# A nanobody against the helices and strand of a plasmid stabilization protein

The surface that the nanobody covered was mostly helical. It offered a row of acidic side chains, a patch of tyrosines and, at one edge, a short strand with accessible backbone. It belonged to a plasmid stabilization protein from Bacteroidia. Every structure here was computed, and every effect comes from a model's rating of the interface, with nothing measured.

Target: MKILWLELAEEDLDSIYRFYAEKNSGNFASRIYNQILDAADDLIHFPQMGPIEWNLSEKGEEYRSLLVRKYFKIIYFIEDDYIYIAAIWDCWQNPYTNISKVK

Starting nanobody: QVQLVESGGGLVQAGGSLRLSCAASERDFITYSYGWFRQAPGKEREFVAAISKLNGSTDYADSVKGRFTISRDNNKNTISLQMNSLKPEDTAVYYCAAASRSRGLRDPEEYEHWGQGTQVTVSS

A model of the two together, with the target as the first chain:
């Protein structure tokens, strides 16, 4: 299995970094950033560890979510030999608006 | 905005080693991918190496693979290029560059920020 980050997911990760670097500290933001990256890499070994995200069932893919640090979710789907990272949700800020950021 | 300053260039004998360093501004360091490019007189700018912002994966031009190592230090906001087994054809001005994306890193057009360059001269 190989991981592919979709452009929106890369932008989500960068936006999360900038937000917490400004509101808290660069060190705090870096820990979040790296923990999300490490959690995404864990999917190589356990692709189905994230439960199916049923709120996204009408979006054309079987989306799954992996919880990171209680408040961040990696939104992904599996197709062929690839794990596609589609979005990163920041549930700390607003859990309901993150649904609209997926394709 | 990222500001990039290269250092570590100089004159070195063929077969020798040199380590280039690139200091990046602290603000958005972790959100960029970085590359090293080089340009010899009368030649086009050439891709040397890149390191992705995603998981630190690296890529190298065939001409330097196995001899050069790119690395990044997120604590010091620096990018390094360790150059071993240097050859006269490695003589060039070396540029550090930053891109906001993780793809297309061999293409200089993907890079938004560039350093001033540091001269590397390899004598025979």

Residues are numbered sequentially along each chain, without an antibody numbering scheme. In the starting model, the binder's CDR1 loop laid Ile30 and Thr31 against the target's Tyr17, with Ile30 also reaching Tyr33. In CDR2, Lys53 paired with the target's Asp14, Leu54 rested against Trp5 and Glu10, and Asn55 hydrogen-bonded to Asp41. In CDR3, Ser102 hydrogen-bonded to the target's Glu10, and Arg103 to the backbone of Trp5.

Each variant carried replacements in the binder and was compared with the incumbent, the best design up to that point.

## Around the target's Glu10

Ser102→Thr was predicted to impair binding. The serine in CDR3 had hydrogen-bonded to the target's Glu10, whereas the threonine variant could not be placed reliably. Threonine keeps the hydroxyl but adds a methyl branch beside the backbone, so the site may have had little room to spare. The starting design remained the incumbent.

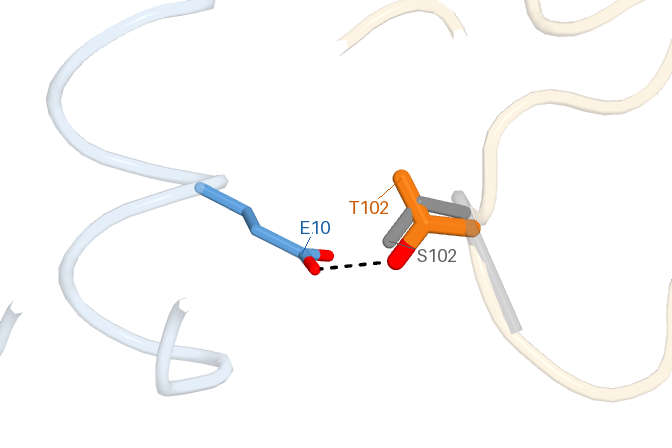
Ser102→Thr beside Glu10, with the old side chain in gray, the new one in orange and the target's residues in blue. The close-ups each come from a single predicted structure, whose polar contacts are dashed; the description keeps to bonds found in a majority of the models.

Lys53→Arg + Asn55→Asp, both in CDR2, was predicted to be neutral. Lysine had formed a salt bridge with the target's Asp14 and leaned on Glu10; arginine bridged both acids and hydrogen-bonded to Tyr33. Meanwhile, Asp55 lost the hydrogen bond to the target's Asp41, as one might expect of two negative charges. A gain and a loss may have cancelled, and neither replacement was kept.

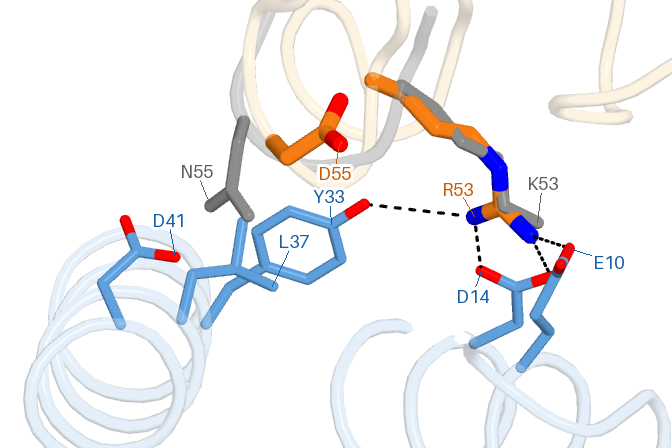
Lys53→Arg + Asn55→Asp, with the target's Glu10, Asp14, Tyr33 and Asp41.

## CDR1 and the tyrosine patch

Asp28→Glu + Thr31→Ile gave a better predicted binder. Asp28 had made no lasting contact, but glutamate, one carbon longer, lay along the target's Arg18 and formed a salt bridge with it. Thr31 had touched only Tyr17, while isoleucine also reached Arg18 and Tyr33, whose aliphatic stem and aromatic ring suit a nonpolar neighbor. A backbone hydrogen bond with the target's Tyr33 also passed from the binder's Ile30 to Lys53. Either replacement could have supplied the gain, and both entered the new incumbent.

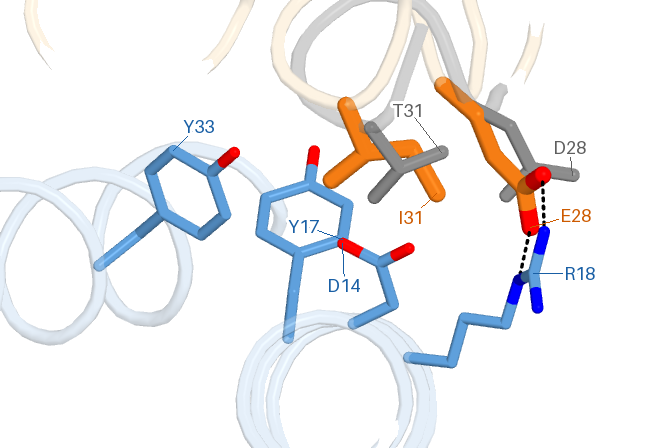
Asp28→Glu + Thr31→Ile, with the target's Asp14, Tyr17, Arg18 and Tyr33.

## CDR2 and CDR3 along the acidic helix

Lys53→Arg, now alone, was predicted to impair binding severely. In the incumbent, this lysine bridged both Glu10 and Asp14 of the target and had its backbone hydrogen bond with Tyr33. With arginine, the model found no dependable arrangement. The earlier neutral variant had the original CDR1 and an aspartate at position 55, so tolerance for the bulkier side chain may have depended on its surroundings. Lysine stayed.

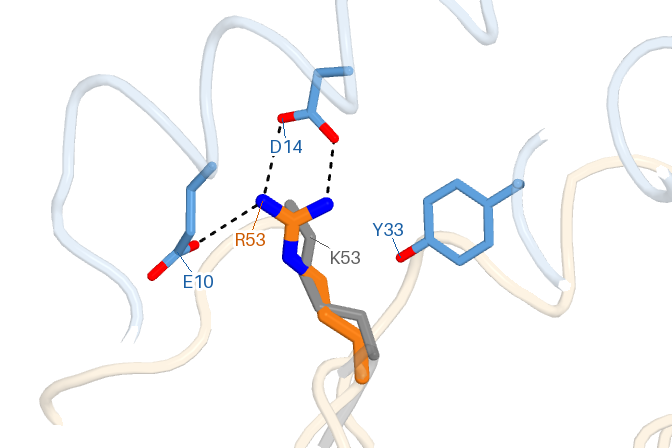
Lys53→Arg, with the target's Glu10, Asp14 and Tyr33.

Ser102→Arg made a much poorer predicted binder. Serine had held the target's Glu10 through both side-chain and backbone hydrogen bonds, and the variant's position on the target was uncertain. A positive charge beside a glutamate sounds attractive, but together with the threonine result, this suggested that small size mattered more here.

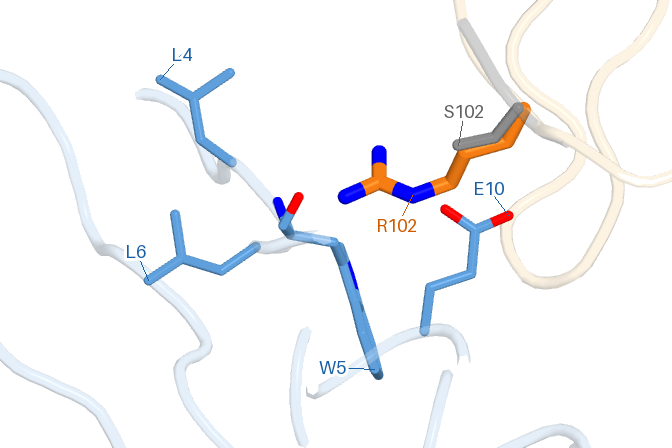
Ser102→Arg laid onto the earlier design's pose, with the target's Leu4, Trp5, Leu6 and Glu10.

With Lys53→Arg + Gly104→Tyr, predicted affinity was far lower. Lys53 had supplied its salt bridges to the target's Glu10 and Asp14, while Gly104 in CDR3 had no regular partner. No trustworthy complex emerged. Replacing glycine can restrict a loop, but the arginine alone had already produced a large drop, so little could be learned about the tyrosine. The incumbent stood.

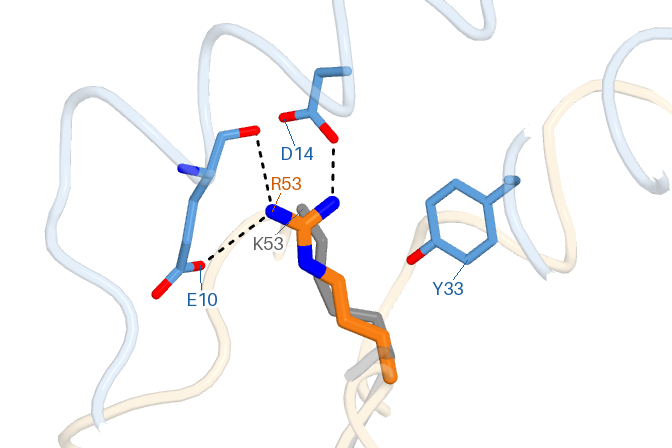
The Lys53→Arg replacement of this pair, with the target's Glu10, Asp14 and Tyr33.

Arg101→Tyr + Glu110→Arg, both in CDR3, was predicted to improve binding. Arg101 had formed a salt bridge with the target's Glu7. Tyrosine instead spread its ring across Glu7, Glu10 and Glu11 and hydrogen-bonded to Glu11. At position 110, a glutamate with no stable contact gave way to an arginine that took over the bridge to Glu7. The pair thus kept a charge pairing while covering more of the helix, a plausible reason for the gain.

Elsewhere, the binder's Arg103 settled against the target's Leu4 and Ile30 regained its backbone hydrogen bond with Tyr33, while Lys53 lost its packing against Glu10 but kept the salt bridge. Both replacements were carried forward.

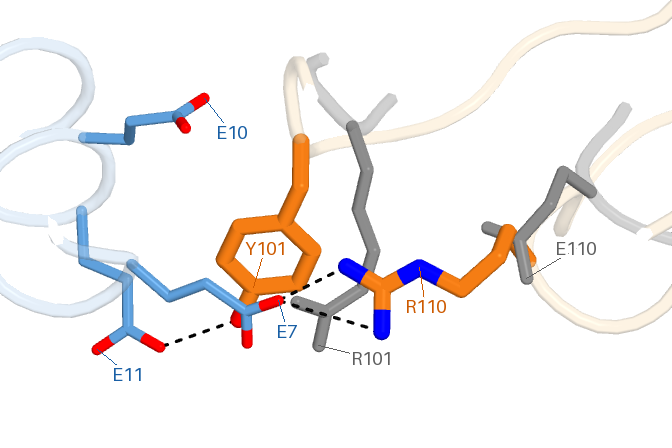
Arg101→Tyr + Glu110→Arg, with the target's Glu7, Glu10 and Glu11.

On this new incumbent, Lys53→Arg + Gly104→Tyr was predicted to be strongly deleterious. As before, Lys53 had bridged the target's Glu10 and Asp14, Gly104 had been uninvolved, and the variant could not be docked convincingly. The remodelled CDR3 had not made the pair acceptable.

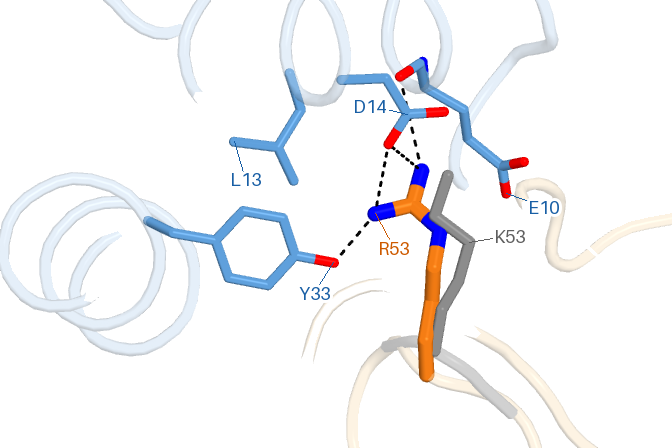
The Lys53→Arg replacement of this pair, with the target's Glu10, Leu13, Asp14 and Tyr33.

Lys53→Arg by itself also gave a far poorer predicted binder. Lysine's two salt bridges and its backbone hydrogen bond with the target's Tyr33 gave way to an unresolved interface. Since the charge was unchanged, shape was the likelier cause: arginine ends in a broad, flat group and lysine in a compact one.

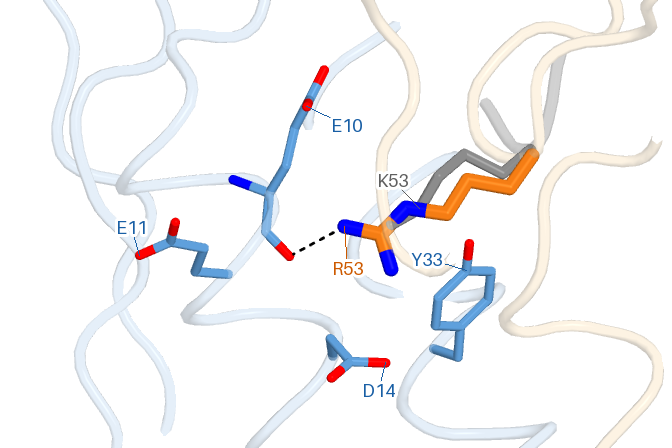
Lys53→Arg, with the target's Glu10, Glu11, Asp14 and Tyr33.

## The strand and the rim

Arg103→Asn + Arg110→Thr lowered the predicted affinity. Arg103 had lain against the target's Leu4 and hydrogen-bonded to the backbone of Trp5, whereas the shorter asparagine only grazed Trp5 and Glu10. Threonine at 110 lost the salt bridge with the target's Glu7. Both replacements gave up reach and positive charge beside an acidic surface, and their shares could not be separated. The arginines stayed.

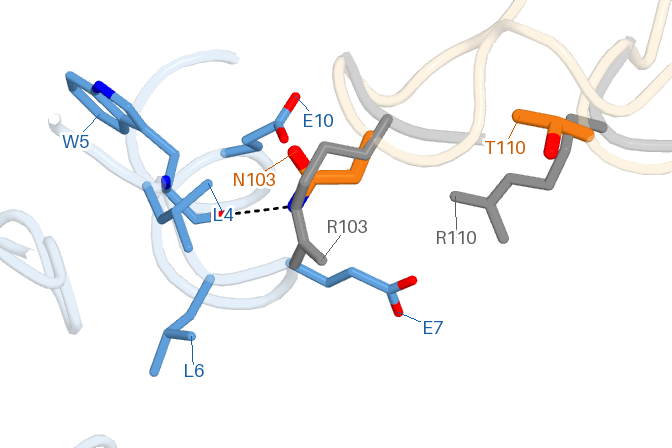
Arg103→Asn + Arg110→Thr, with the target's Leu4, Trp5, Leu6, Glu7 and Glu10.

Asn55→Gln was predicted to be beneficial. The asparagine in CDR2 had hydrogen-bonded to the target's Asp41, yet glutamine made only glancing contact with Ile3 and Asp41. Its own contacts therefore did not explain the gain. The neighboring Leu54, however, now reached the target's Leu37, so the loop may have settled into better nonpolar contact. This variant became the incumbent.

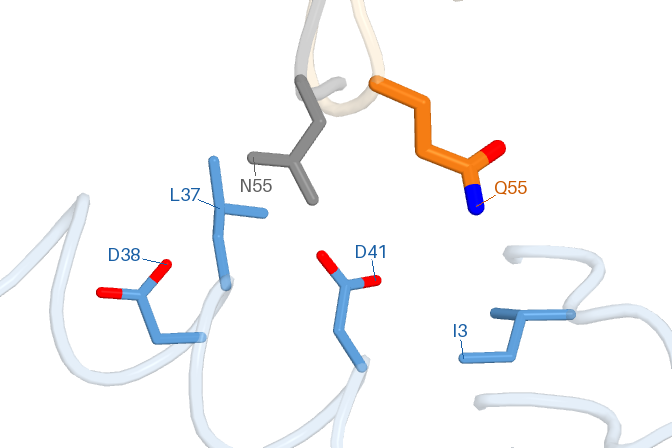
Asn55→Gln, with the target's Ile3, Leu37, Asp38 and Asp41.

Leu54→Tyr + Arg110→Val was predicted to impair binding greatly. Leu54 had nestled among the target's Trp5, Glu10 and Leu37, and Arg110 had paired with Glu7. The model could not settle on a placement for the variant. Tyrosine may have been too large for the leucine's niche, and valine could not form a salt bridge; either or both could have been responsible. Neither was retained.

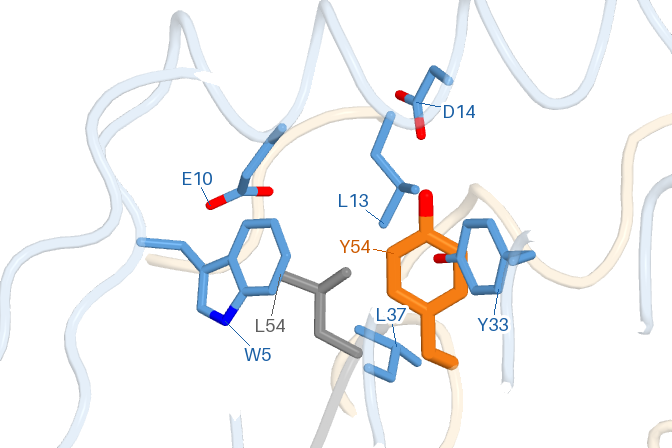
The Leu54→Tyr replacement laid onto the earlier design's pose, with the target's Trp5, Glu10, Tyr33 and Leu37.

## Across the helical face

For Glu28→Arg + Ser102→Tyr, predicted affinity fell sharply. The binder's Glu28 had paired with the target's Arg18, and Ser102 had hydrogen-bonded to Glu10, but the variant had no well-defined binding mode. One replacement put a positive charge opposite another, and the other enlarged a position where bigger residues had already fared poorly. The cost of the charge reversal alone remained unknown.

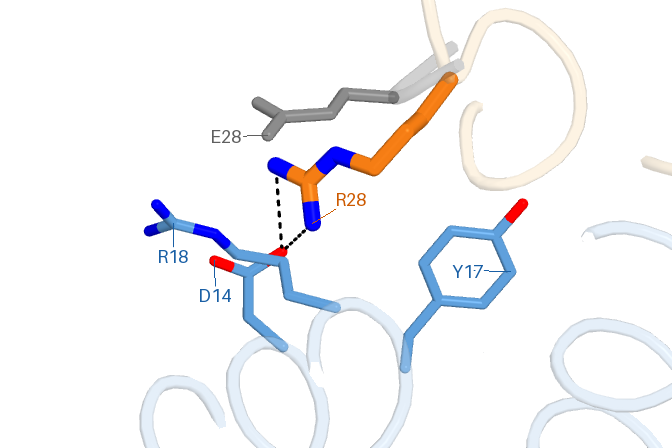
The Glu28→Arg replacement, with the target's Asp14, Tyr17 and Arg18.

Lys53→Arg, this time with Gln55 nearby, was predicted to be highly deleterious. Lysine had still bridged the target's Glu10 and Asp14, and arginine again left the complex uncertain. Arginine had been tolerated only with the original CDR1 and Asp55, and the contacts did not reveal which difference mattered. The incumbent was unchanged.

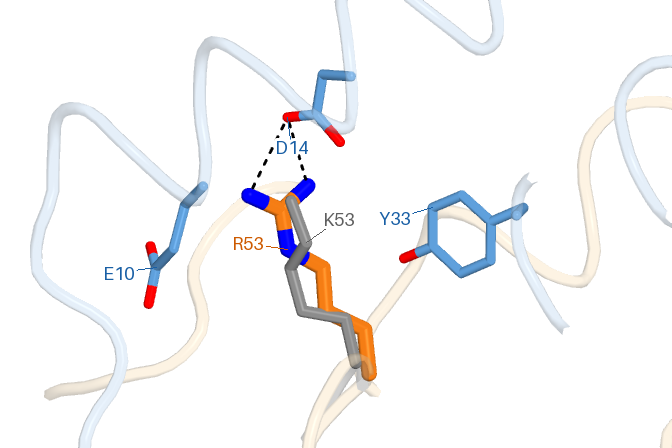
Lys53→Arg, with the target's Glu10, Asp14 and Tyr33.

Ile31→Glu produced a far poorer predicted binder. The isoleucine in CDR1 had been surrounded by the target's Asp14, Tyr17, Arg18 and Tyr33, and with glutamate no credible placement was found. Although Arg18 offered an opposite charge, a carboxylate here would probably have been partly buried among aromatic rings and close to Asp14. Isoleucine stayed.

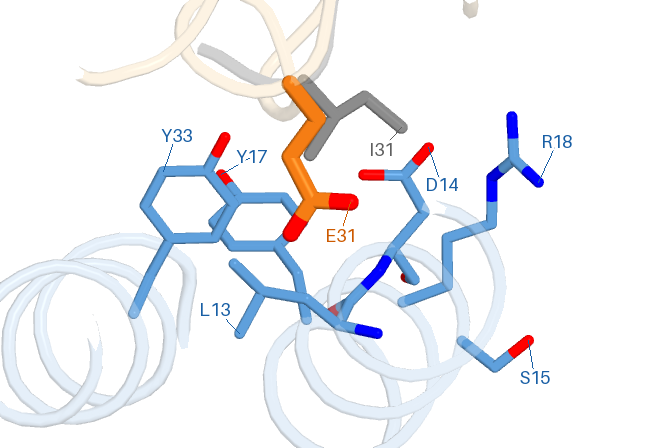
Ile31→Glu laid onto the earlier design's pose, with the target's Asp14, Tyr17, Arg18 and Tyr33.

## CDR3 at Glu7 and Glu11

Tyr101→Leu + Arg103→Lys was predicted to impair binding markedly. Tyrosine had covered the target's Glu7, Glu10 and Glu11 and hydrogen-bonded to Glu11, while leucine, lacking both ring and hydroxyl, kept no persistent contact. Lys103 preserved the hydrogen bond to the backbone of the target's Trp5 but lost arginine's contact with Leu4. More was visibly lost at 101, although the pairing left the blame unassigned. The variant was dropped.

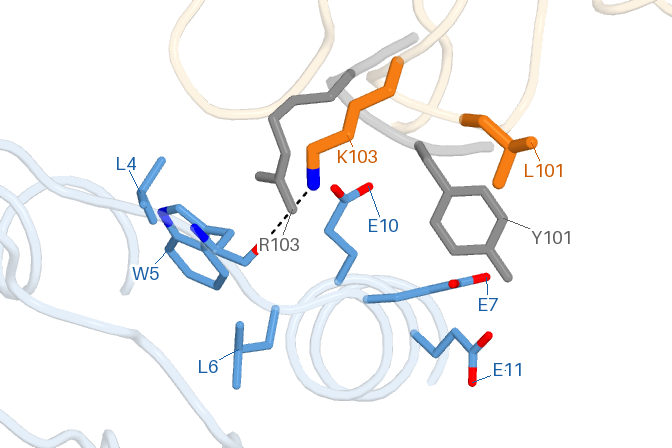
Tyr101→Leu + Arg103→Lys, with the target's Leu4, Trp5, Glu7, Glu10 and Glu11.

With Tyr101→Asn + Arg110→Tyr, predicted affinity was much lower. Neither new residue engaged the target consistently, so the tyrosine's cover of the acidic helix and the arginine's bridge to Glu7 both vanished. The binder also lost salt bridges from Arg27 to the target's Glu22 and from Lys53 to Glu10, along with the contact between Arg103 and Leu4. Such scattered losses suggested that the two original residues had helped to seat the whole nanobody. The incumbent kept its place.

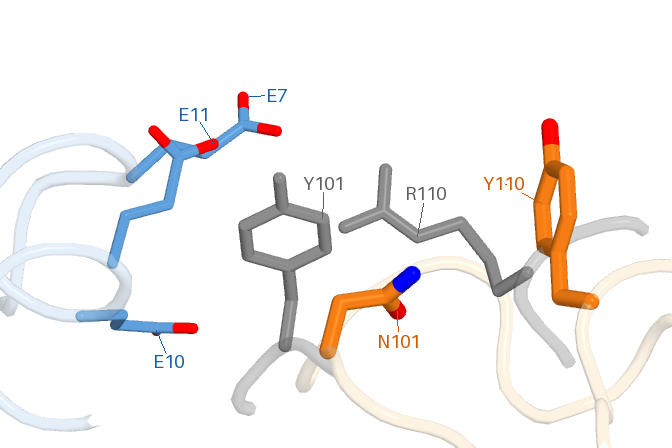
Tyr101→Asn + Arg110→Tyr, with the target's Glu7, Glu10 and Glu11.

## The whole interface

The best design overall carried Asp28→Glu + Thr31→Ile + Asn55→Gln + Arg101→Tyr + Glu110→Arg. It was a far better predicted binder than the starting nanobody, although its modelled interface reached only moderate confidence.

Final nanobody: QVQLVESGGGLVQAGGSLRLSCAASEREFIIYSYGWFRQAPGKEREFVAAISKLQGSTDYADSVKGRFTISRDNNKNTISLQMNSLKPEDTAVYYCAAASYSRGLRDPERYEHWGQGTQVTVSS

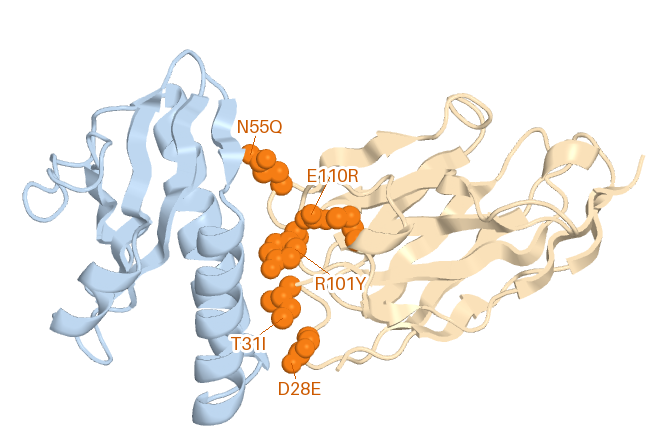
The final complex, with the target in pale blue, the binder in pale orange and the side chains that differ from the start as orange spheres.

Along the target's acidic helix, the predictions favored lysine at binder position 53 to bridge Glu10 and Asp14, and a small serine at 102 to hydrogen-bond to Glu10. They also favored, as a pair, tyrosine at 101 across Glu7, Glu10 and Glu11 and arginine at 110 opposite Glu7.

At the target's tyrosine patch, the preferred design had nonpolar isoleucines at binder positions 30 and 31, flanked by Glu28 opposite the target's Arg18 and Arg27 opposite Glu22. Toward the strand, it kept the binder's Leu54 between Trp5 and Leu37, with glutamine next door at 55 and a long arginine at 103 reaching Leu4 and the backbone of Trp5.

The clearest things to avoid, according to single replacements, were a larger residue at 102, an acid at 31 and, in the improved designs, arginine at 53. Paired replacements argued more tentatively against enlarging 54, reversing the charge at 28, or giving up the tyrosine at 101 and the arginines at 103 and 110. The predictions favored complementary charge on this target only where the side chain's size and shape also suited the site.